Interviewer: The target is a secretion system C-terminal sorting domain-containing protein from unclassified Mangrovimonas, possibly just one domain of it.

Target sequence: MENNQIDLAKITYSKFSKELKVKASQGTNLKNVSVYNVLGQRILNKTRLNSNETSLIFSRVENQSYVVVIESSEGVFSKIIALNNL

Starting nanobody, numbered sequentially along the chain: QVQLQESGGGLVQAGESLRLSCAASGGTLRNYGVGWFRQAPGKEREFVASIMILFGFTYAMDFVKGRFTISRDNSKNTLYLQMNSLKPEDTAVYYCAARYLSLGPDGPDTSMYWGQGTQVTVSS

Predicted starting complex, target first:
């Protein structure tokens, strides 16, 4: 049996623009996007969203993983991302 | 406010293992990002590994990856660091640390709480 998990949002990072982009499917409203470092500190917090996509400026990236917590019309979920500094 | 107490440090030979414990009181570790740091003589304190249960997150730095394993026991409100294949360069005071996870759009900034430290010495 296949493990079919729907990817509720795609997260990408551009080292050029320093943008962390979050895109959900059409019809899914993002409400809040937060980023936590490995120490549990919330380092980014973009709130009161009403779109299926957003971007956050993330300039001080370390060679570490981060937790992105996404509140949406479909619920709250999190994704772990690994980023590199420039 | 959470209070942390480390134990399990000691003197071991290179290649041996130790298990560090961090017992917490005054707060439930489930609600915290919790982790281990270490400080060798003359060096800055450095992050080793962490776990954040609410996020399903476990992470270890590359210099210990594959050798150290972070875990916890909810019934004992205790964090562990299993250290295998120890090397002389792992010699340090190891600290347990916890930060309350500030959730929601209006959650406040939070502080880090530290244990007293436990010495690990690895001889060749």
């Amino acid at each position: 049996m296949e493990n079919n998990q729907i990817d509720l949002a795609k997260i990408t990072y551009s080292k050029f623009s320093k943008e962390l982009k979050v895109k959900a499917s059409q019809g899914t409203n993002l409400k809040n996007v937060s980023v936590y470092n490995v120490l549990g500190q919330r380092i980014l917090n973009k709130t009161r969203l009403n779109s299926n996509e957003t971007s956050l400026i993330f300039s001080r990236v370390e060679n570490q993983s981060y937790v992105v917590v996404i509140e949406s019309s479909e619920g709250v979920f999190s994704k772990i991302i690994a980023l590199n500094n420039l | 406010q959470v209070q942390l107490q480390e134990s399990g440090g000691g003197l071991v030979q290179a290649g041996e293992s130790l298990r560090l414990s961090c017992a917490a009181s005054g707060g439930t570790l489930r609600n915290y990002g919790v982790g281990w740091f270490r400080q060798a003589p003359g060096k800055e304190r450095e992050f080793v590994a962490s776990i954040m249960i609410l996020f399903g997150f476990t992470y270890a730095m590359d210099f210990v990856k594959g050798r150290f394993t972070i875990s916890r026991d909810n019934s004992k409100n205790t964090l562990y660091l299993q250290m295998n294949s120890l090397k002389p360069e792992d010699t340090a005071v190891y600290y347990c640390a916890a930060r309350y996870l500030s959730l929601g759009p209006d959650g406040p900034d939070t502080s880090m709480y530290w244990g007293q430290g436990t010495q690990v010495t690895v001889s060749s």

Designer: Every structure and outcome here is computed, and none is measured.

Interviewer: In CDR3, the binder's Gly104 makes a backbone hydrogen bond to the target's Arg42. What does G104R do?

Designer: It underperforms the starting design in silico. The bond survives and the binder's Pro105 gains one to Arg42, so contacts don't explain it. A positive charge near the target's arginine may be unwelcome.

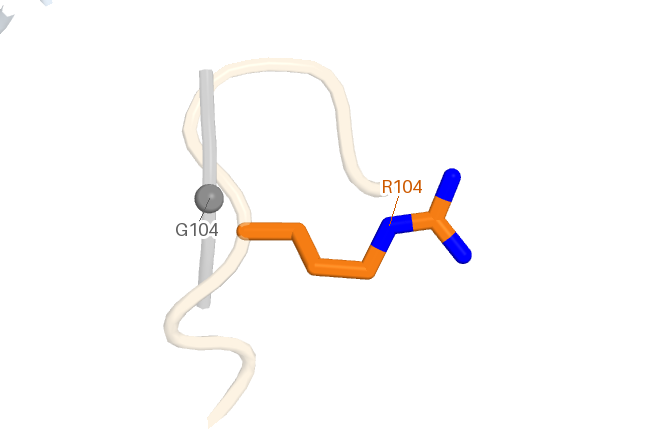
Close-up of G104R, with no target residue near enough to draw; throughout, old side chains are gray, new ones orange and target residues blue. Dashes in these pictures mark polar contacts in a single prediction; the text follows the consensus of the predictions, so the two can differ.

Interviewer: Ser50 in CDR2 hydrogen-bonds to the backbone of the target's Val38. What about S50W?

Designer: That variant underperforms badly in silico. Tryptophan keeps the bond and reaches the target's Leu39, but the binder's Phe57 and Tyr59 lose the target's Ser65. The large ring probably pushes its neighbours away.

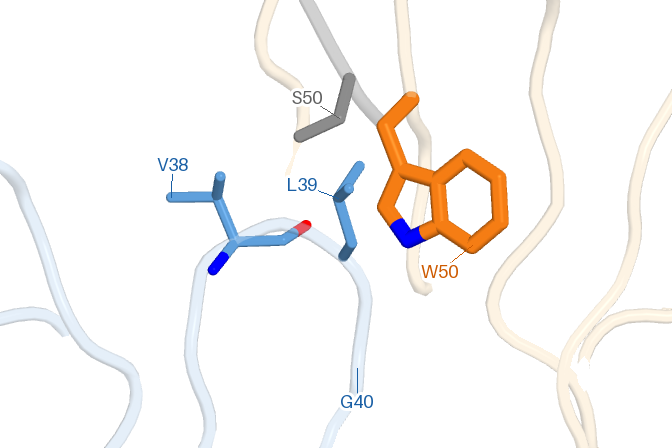
Close-up of S50W with target Val38, Leu39 and Gly40.

Interviewer: Take G33A/S102A/D109N. Gly33 in CDR1 and Asp109 in CDR3 have no stable contacts, while Ser102's backbone bonds to the target's Tyr36.

Designer: Together they outperform the start in silico and become the running best. Asn109 lies against the target's Gln41 and Arg42, bonding to Arg42's backbone. Ala33 grazes the target's Leu39 and Gly40. Ala102 loses the Tyr36 bond, though the binder's Leu103 now meets that ring. Asparagine's amide may suit a backbone partner, but no change can be credited alone.

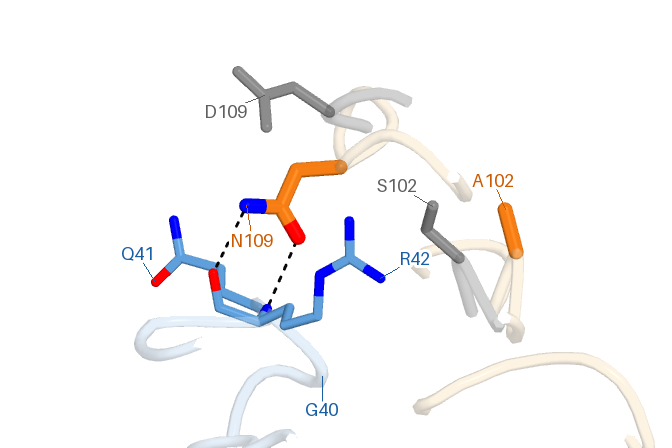
Close-up of D109N and S102A with target Gly40, Gln41 and Arg42.

Interviewer: And S50A, removing the hydroxyl from the serine that bonds to the target's Val38?

Designer: It comes out level in silico, so the serine stays. Alanine only brushes Val38, the binder's Met52 loses that residue, and its Leu101 gains the target's Tyr36. Small size seems to matter more here than the bond.

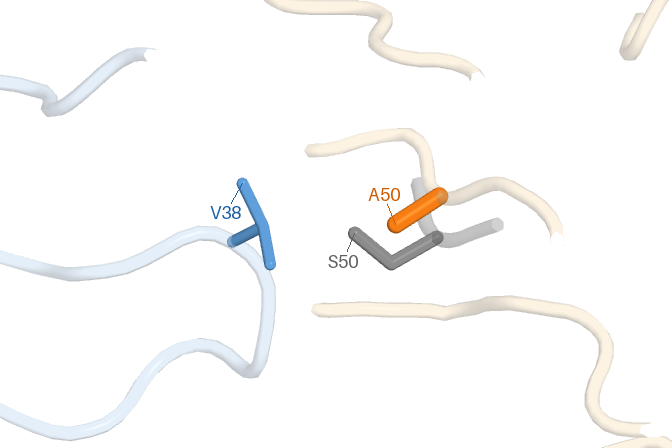
Close-up of S50A with target Val38.

Interviewer: Next is S50W/F55L/N109Q. Ser50 bonds to the target's Val38, Phe55 in CDR2 rests on its Val67 and Val69, and Asn109 holds its Gln41 and Arg42.

Designer: This underperforms the running best by a wide margin in silico. The complex has no reliable predicted arrangement. Trp50 is suspect from its earlier showing, but the other changes may contribute.

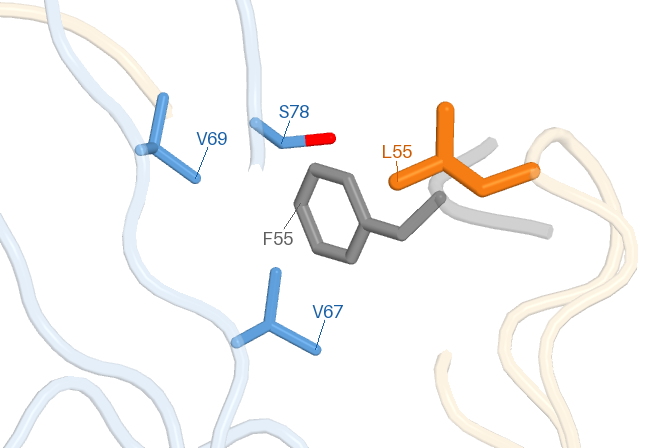
Close-up of F55L, overlaid on the earlier design's pose, with target Val67, Val69 and Ser78.

Interviewer: What about F55Y/F57S/D106L? Phe55 covers those two valines, Phe57 covers the target's Val38, Ser65, Val67 and Ile80, and Asp106 in CDR3 grazes its Arg42.

Designer: In silico it underperforms severely, with no dependable placement on the target. Serine may leave that largely hydrophobic patch uncovered, although the three effects can't be separated.

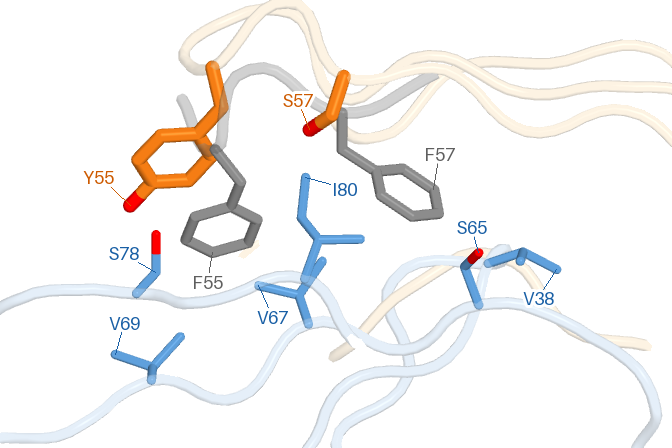
Close-up of F55Y and F57S, overlaid on the earlier design's pose, with target Val38, Ser65, Val67, Val69, Ser78 and Ile80.

Interviewer: Arg99 in CDR3 bonds to the backbone of the target's Leu39 and lies along its Gly40 and Gln41. How does R99K fare?

Designer: Lysine underperforms in silico. It keeps Gly40 and Gln41 but loses the bond. The binder's Asn109 also loses Gln41, while its Leu101 gains the target's Tyr36. Positive charge alone apparently can't replace arginine's flat, hydrogen-bonding tip.

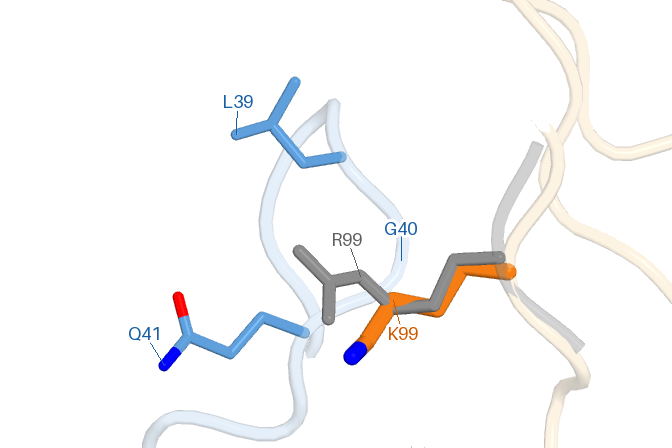
Close-up of R99K with target Leu39, Gly40 and Gln41.

Interviewer: Consider Y59S/A102V/G107A. Tyr59 in CDR2 touches the target's Val38, Gln64 and Ser65 and bonds to its Asn63 backbone. Ala102 has no lasting partner, and Gly107's backbone bonds to the target's Arg42.

Designer: The combination underperforms in silico. Ser59 retains only Val38, Val102 skims the target's Tyr36, and Ala107 keeps its bond. Losing tyrosine's reach is a plausible cause, though it isn't isolated.

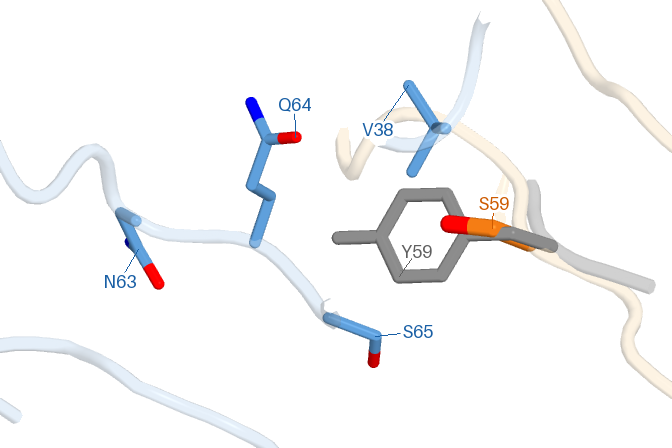
Close-up of Y59S with target Val38, Asn63, Gln64 and Ser65.

Interviewer: Leu101 in CDR3 sits against the target's Gly40. What happens with L101Q?

Designer: It underperforms heavily in silico. Glutamine makes only faint contact with Gly40 and the target's Tyr36. The binder's Leu103 loses Tyr36, though its Met52 gains Gly40. Glycine leaves a flat surface that a nonpolar side chain probably covers better than an amide.

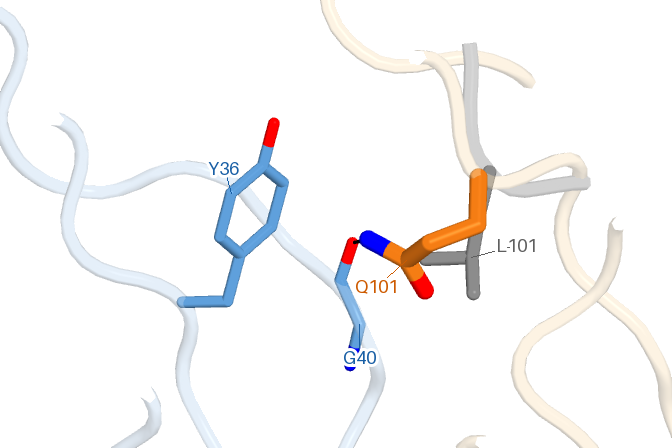
Close-up of L101Q with target Tyr36 and Gly40.

Interviewer: R99E reverses the charge of the arginine spanning the target's Leu39 to Gln41. What follows?

Designer: The variant greatly underperforms in silico, and its position on the target is uncertain. Glutamate is shorter, and its carboxylate can't donate a hydrogen bond to the target's backbone, which may both count against it.

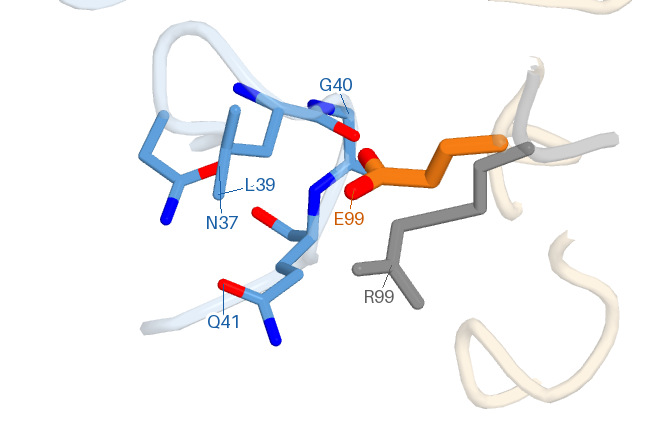
Close-up of R99E, overlaid on the earlier design's pose, with target Asn37, Leu39, Gly40 and Gln41.

Interviewer: And R99P, replacing that same arginine and its bond to the target's Leu39?

Designer: Proline also underperforms drastically in silico, leaving no trustworthy model of the complex. It lacks arginine's reach and may distort the base of CDR3.

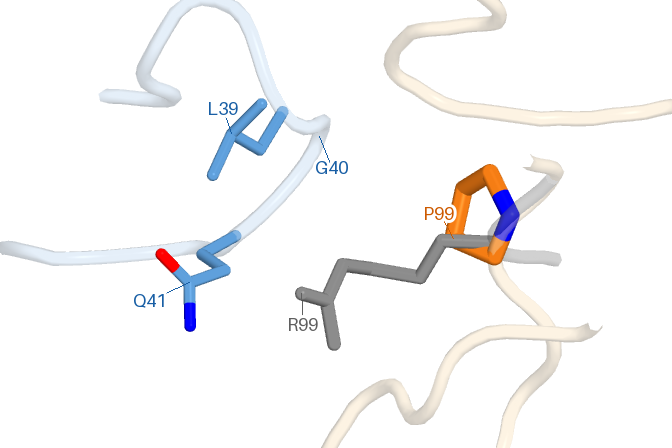
Close-up of R99P, overlaid on the earlier design's pose, with target Leu39, Gly40 and Gln41.

Interviewer: Phe57 lies across the target's Val38, Ser65, Val67 and Ile80. What does F57L give?

Designer: It roughly ties the running best in silico and isn't carried forward. Leucine holds only Ile80, so the tie is more than the contacts would suggest. A sizeable hydrophobic group may be enough here.

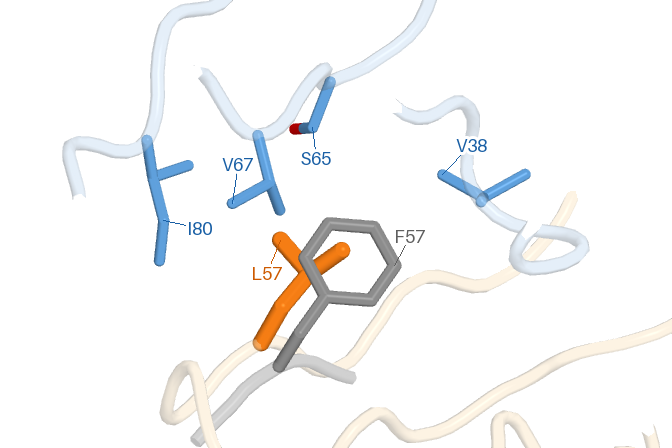
Close-up of F57L with target Val38, Ser65, Val67 and Ile80.

Interviewer: What of R99T, where arginine meets the target's Leu39, Gly40 and Gln41?

Designer: Threonine underperforms in silico. It keeps those contacts, including the Leu39 bond, but its neighbours shift. The binder's Leu101 and Ala102 take over the target's Tyr36 from Leu103, Gly104 replaces Pro105 in bonding to the target's Asn45, and Phe57 loses the target's Ser65. So the bond alone isn't sufficient, and arginine's overall shape probably matters.

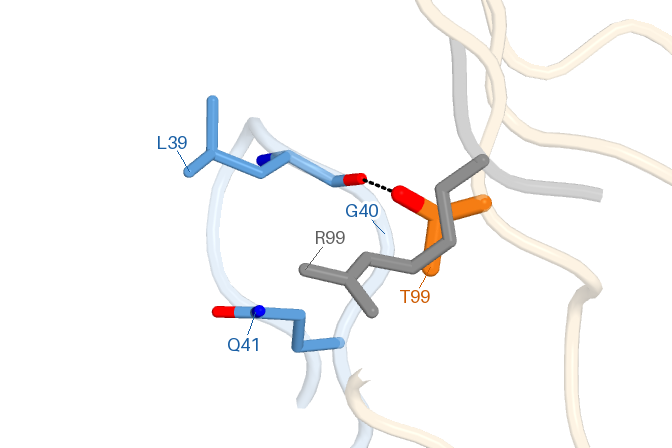
Close-up of R99T with target Leu39, Gly40 and Gln41.

Interviewer: Thr110 in CDR3 has no consistent contact with the target. How about T110S?

Designer: It outperforms in silico and becomes the running best. Serine doesn't engage the target either. However, the binder's Leu101 now meets the target's Tyr36, and Ala102 bonds to Tyr36 through its backbone and leans on the target's Arg42. The binder's Met52 and Leu103 lose Val38 and Tyr36 respectively. Removing a methyl may let the loop settle better.

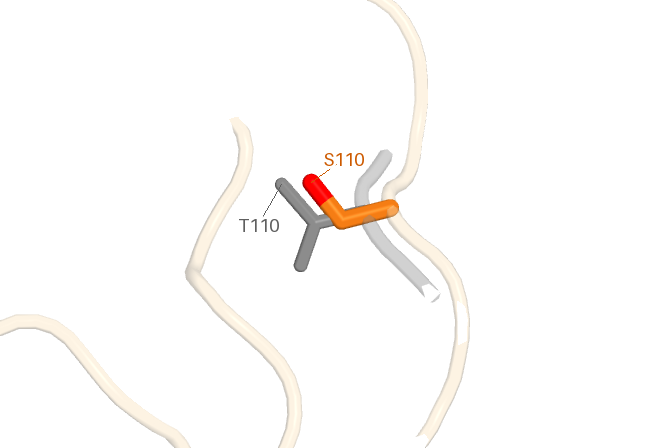
Close-up of T110S, with no target residue near enough to draw.

Interviewer: Phe55 now covers the target's Tyr36, Val67 and Val69. What does F55V do?

Designer: In silico, valine underperforms. It reaches only Val67, and the binder's Ala102 no longer leans on the target's Arg42. The binder's Met52 and Leu103 regain target contacts, but valine seems too short to span this patch.

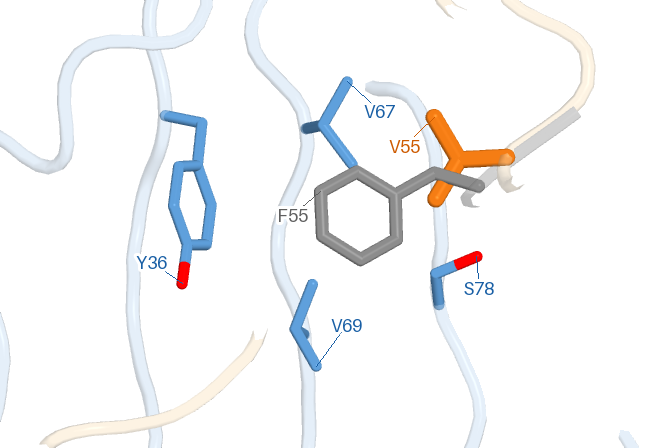
Close-up of F55V with target Tyr36, Val67, Val69 and Ser78.

Interviewer: Ala102 bonds to the target's Tyr36 and rests on its Arg42. And with A102G?

Designer: That underperforms the running best in silico. Glycine trades both contacts for a backbone bond to Arg42. The binder's Asn109 loses the target's Gln41, while its Met52 regains Val38. Without the methyl, the loop probably packs less well and flexes more.

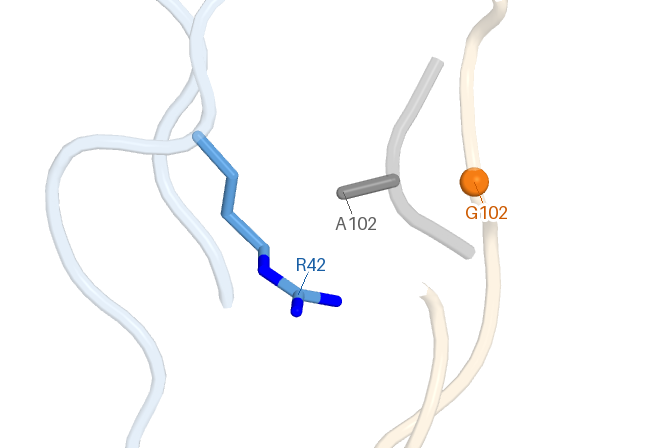
Close-up of A102G with target Arg42.

Interviewer: Gly107's backbone bonds to the target's Arg42. What comes of G107V?

Designer: Valine outperforms glycine in silico, giving a new running best. The same bond remains, so contacts offer no explanation. A branched side chain may steady the loop. The earlier alanine here came with other changes, so it doesn't test that idea.

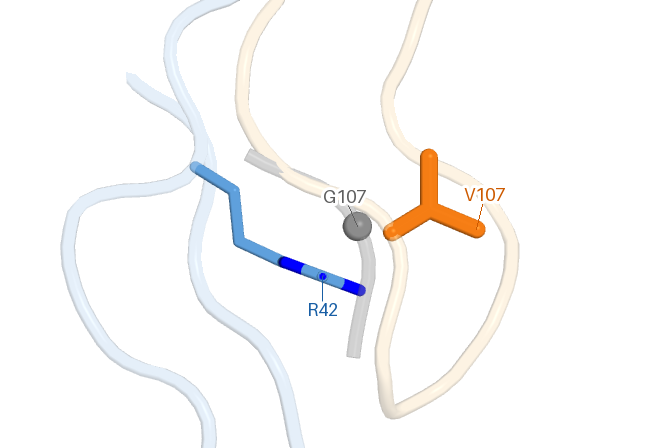
Close-up of G107V with target Arg42.

Interviewer: And F55W, enlarging the ring over the target's Tyr36, Val67 and Val69?

Designer: The two are about even in silico, and phenylalanine stays. Tryptophan keeps those contacts and adds the target's Ser78. A large aromatic seems to suit the patch, with little gained from extra area.

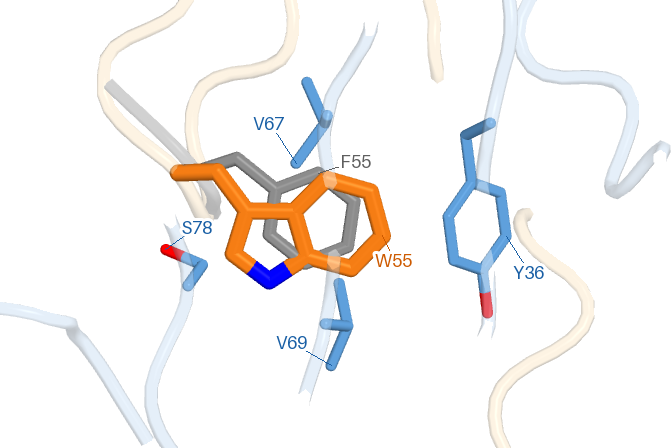
Close-up of F55W with target Tyr36, Val67, Val69 and Ser78.

Interviewer: Which design is best overall?

Designer: The one carrying G33A/S102A/G107V/D109N/T110S. It far outperforms the start in silico, and its interface is predicted with confidence.

Final sequence: QVQLQESGGGLVQAGESLRLSCAASGGTLRNYAVGWFRQAPGKEREFVASIMILFGFTYAMDFVKGRFTISRDNSKNTLYLQMNSLKPEDTAVYYCAARYLALGPDVPNSSMYWGQGTQVTVSS

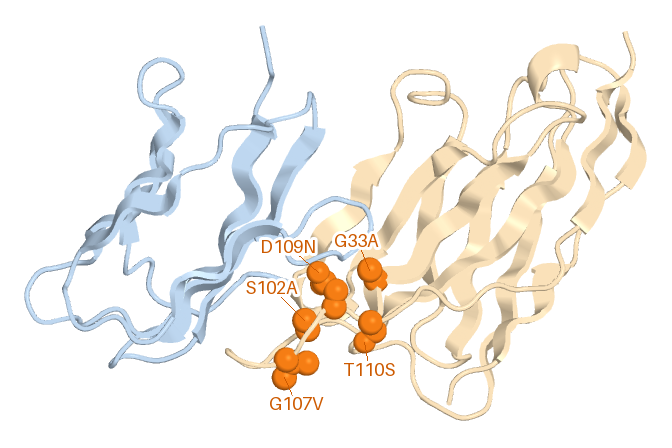
The whole final complex, with the target pale blue, the binder pale orange and side chains that differ from the start as orange spheres.

Interviewer: What does this target want from a binder?

Designer: The predictions favor enclosing the target's Val38 to Arg42 loop. The binder's framework residues Phe37 and Phe47 cover Leu39, although neither is varied. Around the loop, the binder does best with a small residue at 50, arginine at 99 and nonpolar leucine at 101.

On the neighbouring strands, the predictions favor a large aromatic at binder position 55 and a hydrophobic residue at 57. Tyr59, reaching the target's Asn63 to Ser65, also looks worth keeping.

The target's Arg42 is held largely by the binder's CDR3 backbone, at Ala102, Gly104 and Val107, with Asn109 alongside. In the final model, the binder's Pro105 meets the target's Asn45 and Thr47, and Asp106 forms a salt bridge with its Arg48. Val107 and Ser110 are favored, perhaps because they shape that loop.

The predictions argue against bulk at binder position 50, a short side chain at 55, a polar one at 101, glycine at 102, arginine at 104, and lysine, threonine, glutamate or proline at 99.